Side-chain changes in a minibinder against a bacterial four-helix bundle protein

A proline set within a helix marks the binding site on this bacterial four-helix bundle protein. Leucines, isoleucines and methionines make up much of the surrounding surface, along with a few polar and charged residues. The binder is a helical minibinder of 66 residues. All structures here are computed, and every verdict on binding is a prediction drawn from the modelled interface, not a measurement.

Target sequence: MAELKFQNHIRNVYDQLERASISIPLNIAEGNGKSFPKDRKRYFEIARGSAFESAACLDILFSMHILNTEQLQCGKALLHRIVSMLTRMISFLANSVHDDSEEYQIDTVT

Starting binder: DEEEEKEFTKEMKKELRKLVKDIDPLTALVILAKFAEALLKGKNPKERKKAKKKFIKNFKKEKKKK

In silico complex, binder last:
């Protein structure tokens, strides 16, 4: 009974990691295709959240002795770089969303 | 079109899930993360398209390791 529940837990963590890791590049690609900074920012925020979720899944697999330290650090190093890049882009886009008032003025004047 | 893009996204997600199912989860994460990094480093659509082609090529190589 306990062994079956443990195996199901491992499988559930793997499924979550799979979903989260796929979501990272998909949401980046989606955001890159958007014209408005607000839309781009939203997709990059989703991608960043998925990178955090992926890192959490790695921590869980490590605590369950499925991953060793080297495997964990390799995965987290890649995810950390992605999070850093996304954070900078999100901050840059947040300034562009602030400039949305310029679009509203164009709408009302023109 | 919206319907066409929604169908393409759905199909891509399904294909990626099928692909990673046969690969060790950590190996899949590394491949997907490197793809994501390349998409972020791409300064224009041409560079991002090149990253997509490289990702597909690398994935096919992983499938042929047998």
């Amino acid at each position: 009974m306990a062994e079956l529940k443990f195996q199901n837990h491992i499988r559930n963590v793997y499924d979550q990691l799979e979903r989260a890791s796929i979501s990272i590049p998909l949401n980046i690609a989606e955001g890159n295709g958007k014209s408005f900074p607000k839309d781009r920012k939203r997709y990059f925020e989703i991608a960043r959240g998925s990178a955090f979720e992926s890192a959490a899944c790695l921590d869980i697999l490590f605590s369950m002795h499925i991953l060793n330290t080297e495997q964990l650090q390799c995965g987290k190093a890649l995810l950390h770089r992605i999070v850093s890049m996304l954070t900078r882009m999100i901050s840059f886009l947040a300034n562009s969303v602030h400039d949305d008032s310029e679009e509203y003025q164009i709408d009302t004047v023109t | 079109d919206e319907e066409e893009e929604k169908e393409f996204t759905k199909e891509m997600k399904k294909e990626l899930r099928k692909l990673v199912k046969d690969i060790d989860p950590l190996t899949a994460l590394v491949i997907l993360a490197k793809f994501a990094e390349a998409l972020l480093k791409g300064k224009n659509p041409k560079e991002r398209k090149k990253a997509k082609k490289k990702f597909i090529k690398n994935f096919k190589k992983e499938k042929k390791k047998k």

Each change names a binder residue. Every variant is built on the running best, initially the starting binder, and compared with it.

1. R17->K changes a helix 1 arginine that only grazes target I22. Predicted affinity is about the same, and the change is not kept. Lysine grazes I22 too, so this swap of positive side chains probably matters little to the interface.

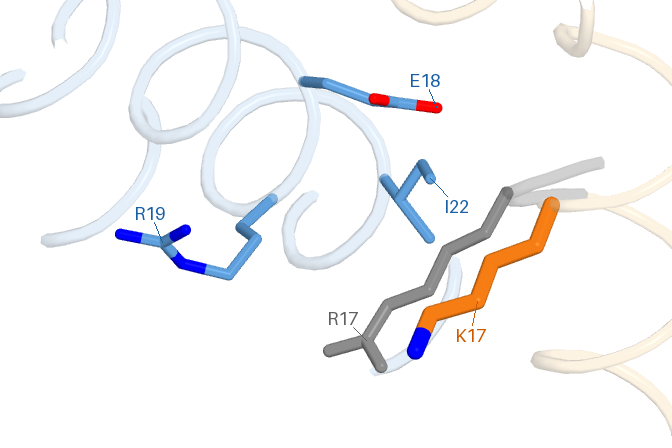
R17->K beside target E18, R19 and I22, with the old side chain in gray, the new one in orange and target residues in blue. Each close-up shows one of several predicted models, with close polar atoms joined by dashes; the text goes by what most predictions agree on, which may be fewer bonds.

2. M12->Y, P25->V and R48->H alter one residue in each binder helix, where the originals rest on target L26, Y14 and N32, respectively. The set is predicted to be tolerated, without gain, and is dropped. Tyrosine hardly reaches target L26, valine touches target Y14 and L17, and histidine hydrogen-bonds to target N32. Binder L40 also loses target M89, so gains and losses may cancel.

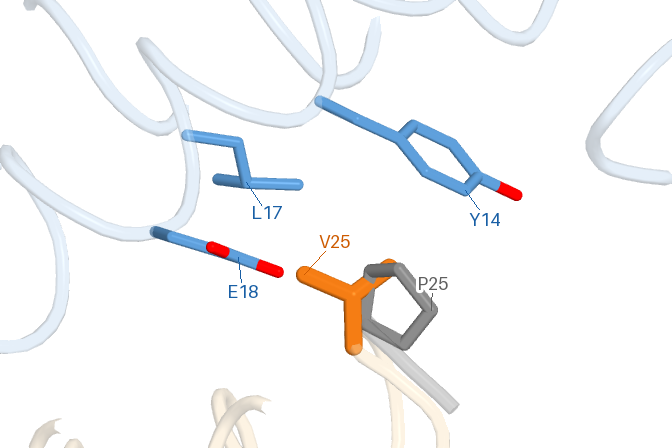
P25->V with target Y14, L17 and E18.

3. A33->I, F35->V and E37->D all fall in helix 2. The alanine brushes target L78 and I82, the phenylalanine lies on target P25, and the glutamate forms a salt bridge with target R81 while touching M85. The variant ranks worse and is set aside. Isoleucine reaches target I24, L78 and I82, valine stays on the proline, and aspartate loses the bridge. Crowding at position 33 or thinner cover over the proline could be responsible, but no change is isolated.

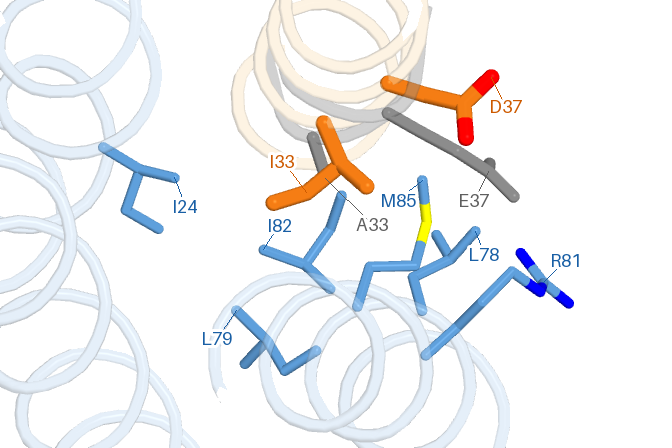
A33->I and E37->D among target I24, L78, R81, I82 and M85.

4. M12->L, D24->K and L26->F come together. The methionine sits against target L26, the loop aspartate has no lasting partner on the target, and the leucine, early in helix 2, meets target Q71. Predicted affinity increases, and this becomes the running best. Binder L12 keeps the methionine's contact and K24 stays free, while F26 spans target L58, L67 and Q71. The ring's wider hydrophobic reach is a plausible cause, though the other two changes may contribute.

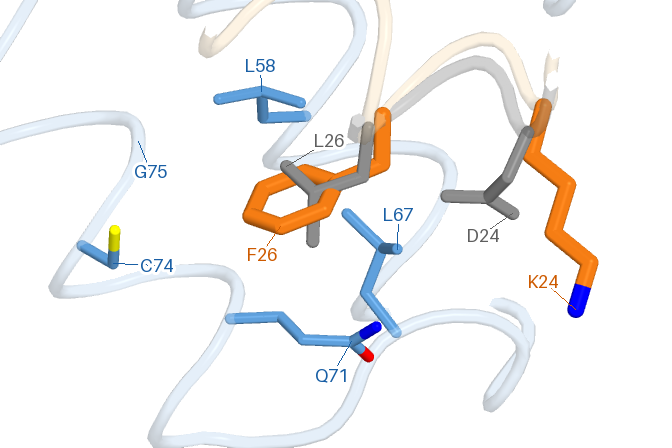
L26->F and D24->K, shown with target L58, L67 and Q71.

5. T9->V replaces a helix 1 threonine lying against target E30. The ranking hardly moves, so threonine stays. Valine retains E30 and adds target A29. The two side chains have similar shapes, and the hydroxyl appears dispensable.

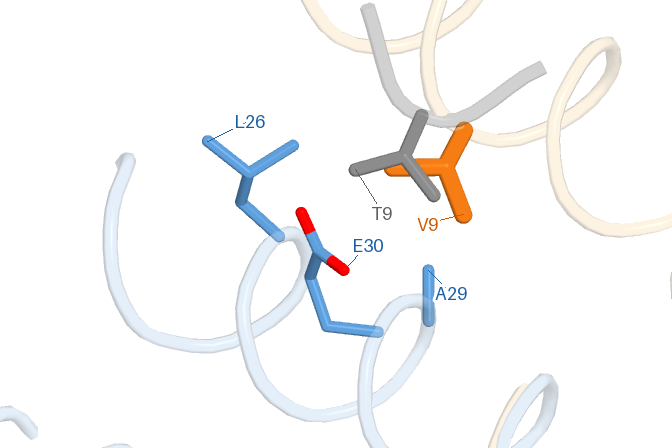
T9->V near target L26, A29 and E30.

6. L32->Y puts an aromatic ring where a helix 2 leucine contacts target S21 and I22. The change is predicted to be damaging and is dropped. Tyrosine keeps both partners and adds target P25, but binder V20 loses target I22 and binder K34 loses target L78. The ring may be too bulky to let its neighbours settle.

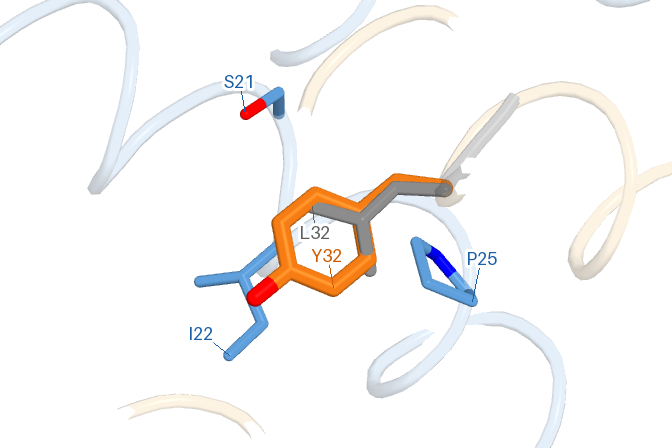
L32->Y against target S21, I22 and P25.

7. L40->W enlarges a helix 2 residue nestled among target I28, M85, L86 and M89. Predicted affinity holds level, and leucine is retained. Tryptophan keeps those partners and reaches target F44, while binder L39 slips off target I28. There seems to be room for a larger group here, with no net reward.

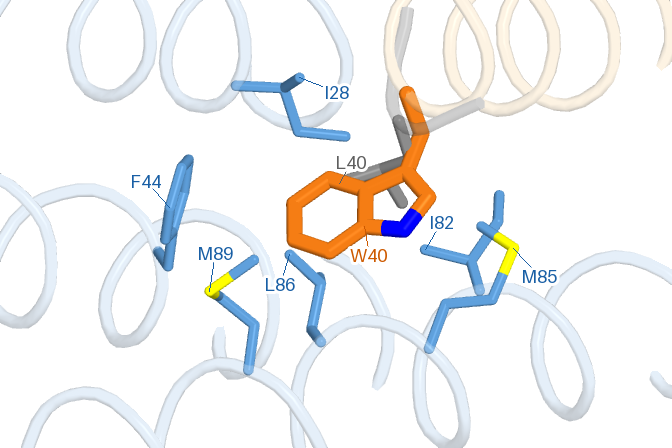
L40->W among target I28, F44, M85, L86 and M89.

8. F8->W, P25->Q and L39->V change a helix 1 phenylalanine on target A29, the binder's proline on target Y14, and a helix 2 leucine on target P25 and I28. The variant ranks far worse and is discarded. It cannot be placed reliably on the target, so no contacts explain the result. Shortening residue 39 may remove useful packing, but either other change could also be responsible.

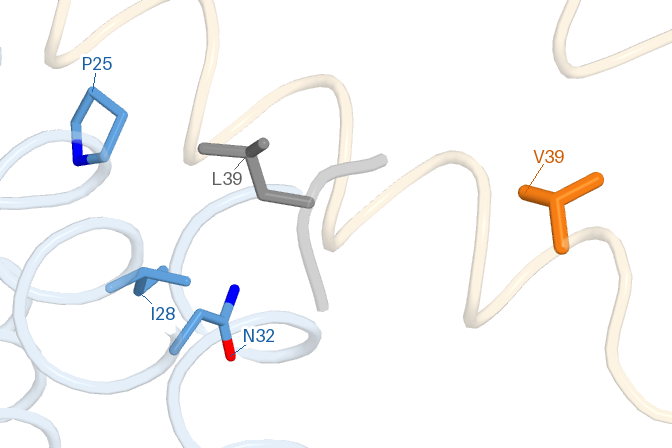
L39->V near target P25, I28 and N32, with the variant laid onto the earlier design's pose.

9. L39->N alone replaces the same leucine over target P25 and I28. Predicted affinity decreases sharply, and the running best stands. Asparagine leaves the proline and only skims target I28 and N32. Since it is close to leucine in size, the likely problem is a polar amide facing a nonpolar patch.

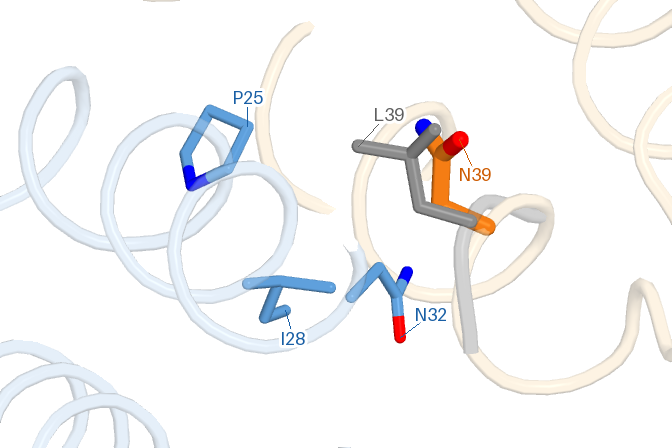
L39->N beside target P25, I28 and N32.

10. E5->H, A33->R and L40->W are combined. The helix 1 glutamate touches target G33, the alanine rests on target L78, and the leucine contacts target I28, M85, L86 and M89. Together they are predicted to destabilize the complex severely, and none is kept. No dependable binding geometry emerges. Tryptophan alone is tolerated in variant 7, so suspicion falls on the other changes, especially a long, charged arginine facing a leucine.

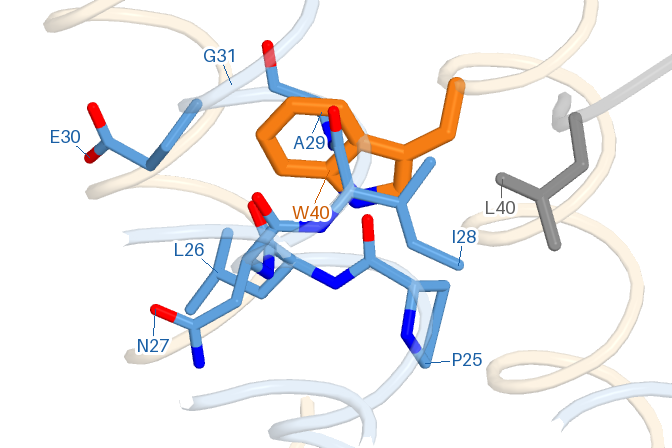
L40->W with target residues P25 through G31, the variant being superimposed on the earlier design's pose.

11. F35->M, E37->Q and K41->R lie along helix 2. The phenylalanine covers target P25, the glutamate pairs with target R81, and both glutamate and lysine touch target M85. Predicted affinity decreases, and the set is dropped. Methionine finds no steady partner, glutamine trades the salt bridge for contact with target I82, and arginine scarcely reaches M85. As in variant 3, removing the ring from the proline may contribute, although that change is not tested alone.

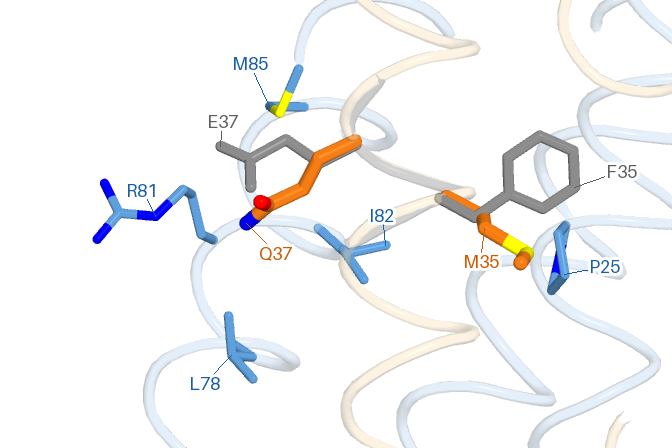
E37->Q and F35->M with target P25, R81, I82 and M85.

12. L32->K, E37->L and L40->F replace the leucine on target S21 and I22, the glutamate paired with target R81, and the leucine among target I28, M85, L86 and M89. This combination ranks far worse and is not carried forward. Its placement is too uncertain to read contacts from. Burying a lysine charge at position 32 is a reasonable, unproven explanation.

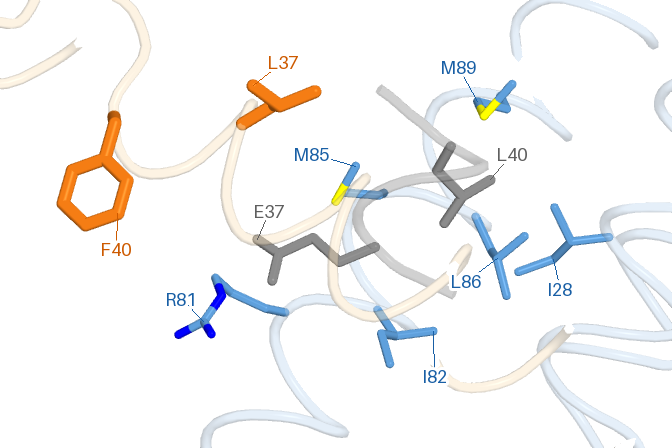
L40->F and E37->L near target I28, R81, M85, L86 and M89, with the variant overlaid on the earlier design's pose.

13. L16->V, P25->I and L39->Y alter a helix 1 leucine on target I22, the proline on target Y14, and the leucine on target P25 and I28. The set is predicted to be highly damaging and is discarded. Valine keeps I22, and isoleucine spreads across target Y14, L17 and E18. Tyrosine meets target I28, A29 and N32 but leaves target P25. That loss echoes variant 9 and suggests a poor fit at position 39, without clearing the other changes.

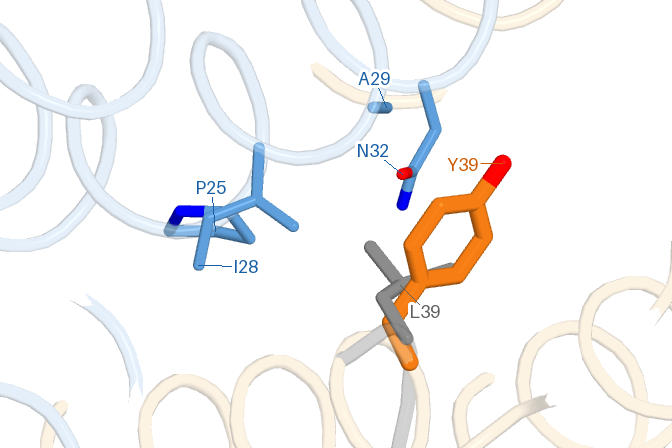
L39->Y with target P25, I28, A29 and N32.

14. E37->I puts a nonpolar side chain in place of the glutamate that bridges to target R81 and touches M85. Predicted affinity is essentially unchanged, and glutamate remains. Isoleucine lies against target R81 and I82, and binder A36 also gains I82, while binder K41 comes near the like-charged R81. Either nonpolar packing compensates for the salt bridge or the bridge contributes little, so its loss alone probably does not explain variants 3, 11 and 12.

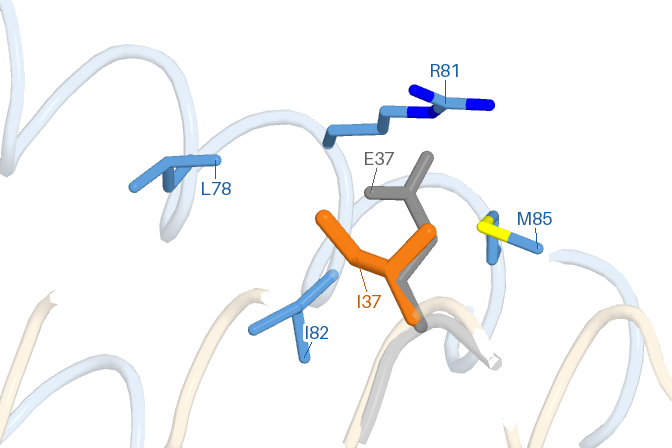
E37->I beside target L78, R81, I82 and M85.

15. T9->R introduces a long, positive side chain where threonine touches target E30. The variant ranks worse, so threonine stays. Arginine contacts target L26 and E30 and hydrogen-bonds to target N27, and binder E5 gains a salt bridge to target K34. However, binder R48 approaches target R40, and binder K34 loses target L78. A shift in the binder's seating may outweigh the new polar contacts.

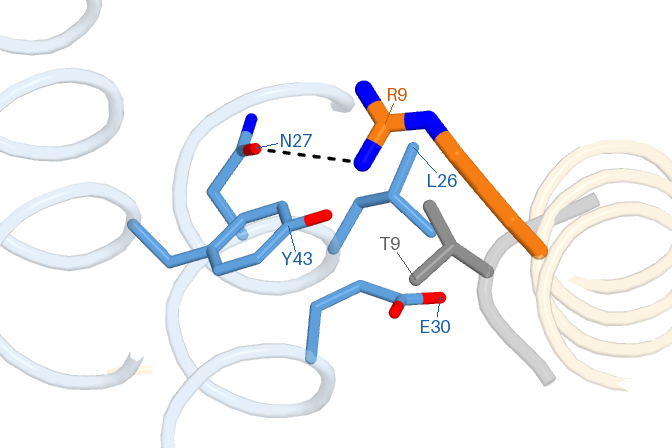
T9->R near target L26, N27, E30 and Y43, with the old binder laid onto the new pose.

16. L32->I swaps the leucine on target S21 and I22 for its isomer. The change is predicted to be advantageous and joins the running best. Isoleucine contacts target S21 and P25. Binder L16 gains target P25 and binder L40 gains target I82, while some contacts lapse, including binder A36 with target P25. Tyrosine at position 32 also reaches the proline yet ranks worse, so the benefit probably comes from a compact shape that lets the surrounding residues repack.

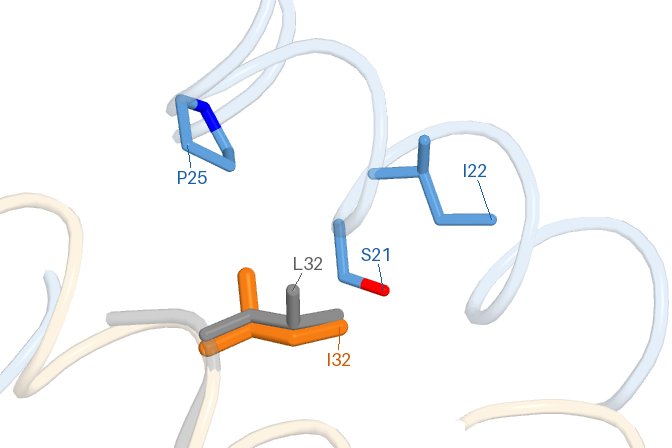
L32->I against target S21, I22 and P25.

Variant 16 is the best design overall. It carries M12->L, D24->K, L26->F and L32->I, and ranks far better than the starting binder.

Final binder: DEEEEKEFTKELKKELRKLVKDIKPFTALVIIAKFAEALLKGKNPKERKKAKKKFIKNFKKEKKKK

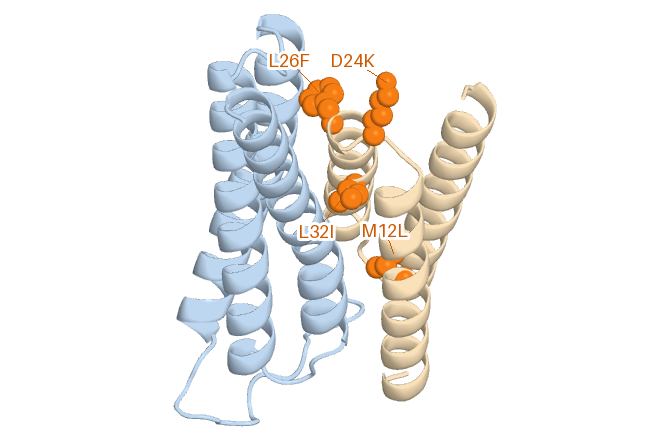
The final complex, with the target in pale blue, the binder in pale orange and side chains that differ from the start as orange spheres.

The predictions favor a close-fitting hydrophobic surround for target P25, supplied by binder L16, I32, F35 and L39. At position 32, isoleucine ranks above leucine and tyrosine below it. Position 39 appears to need leucine: asparagine alone ranks far worse, as do sets containing valine or tyrosine. Keeping the ring at 35 and a small residue at 33 looks prudent, though that evidence comes from combined changes.

Along helix 2, the favored design places F26 by target L67 and Q71, L29 on target L17, L58 and L79, and L40 in the patch around target I28 and M85. Tryptophan at 40, isoleucine at 37 and valine at 9 are each predicted to be tolerated without gain. The predictions argue against arginine at 9 and, less directly, against positive charges at 32 or 33. Overall they favor nonpolar side chains sized to the target's surface, and extra contacts alone do not ensure a better rank.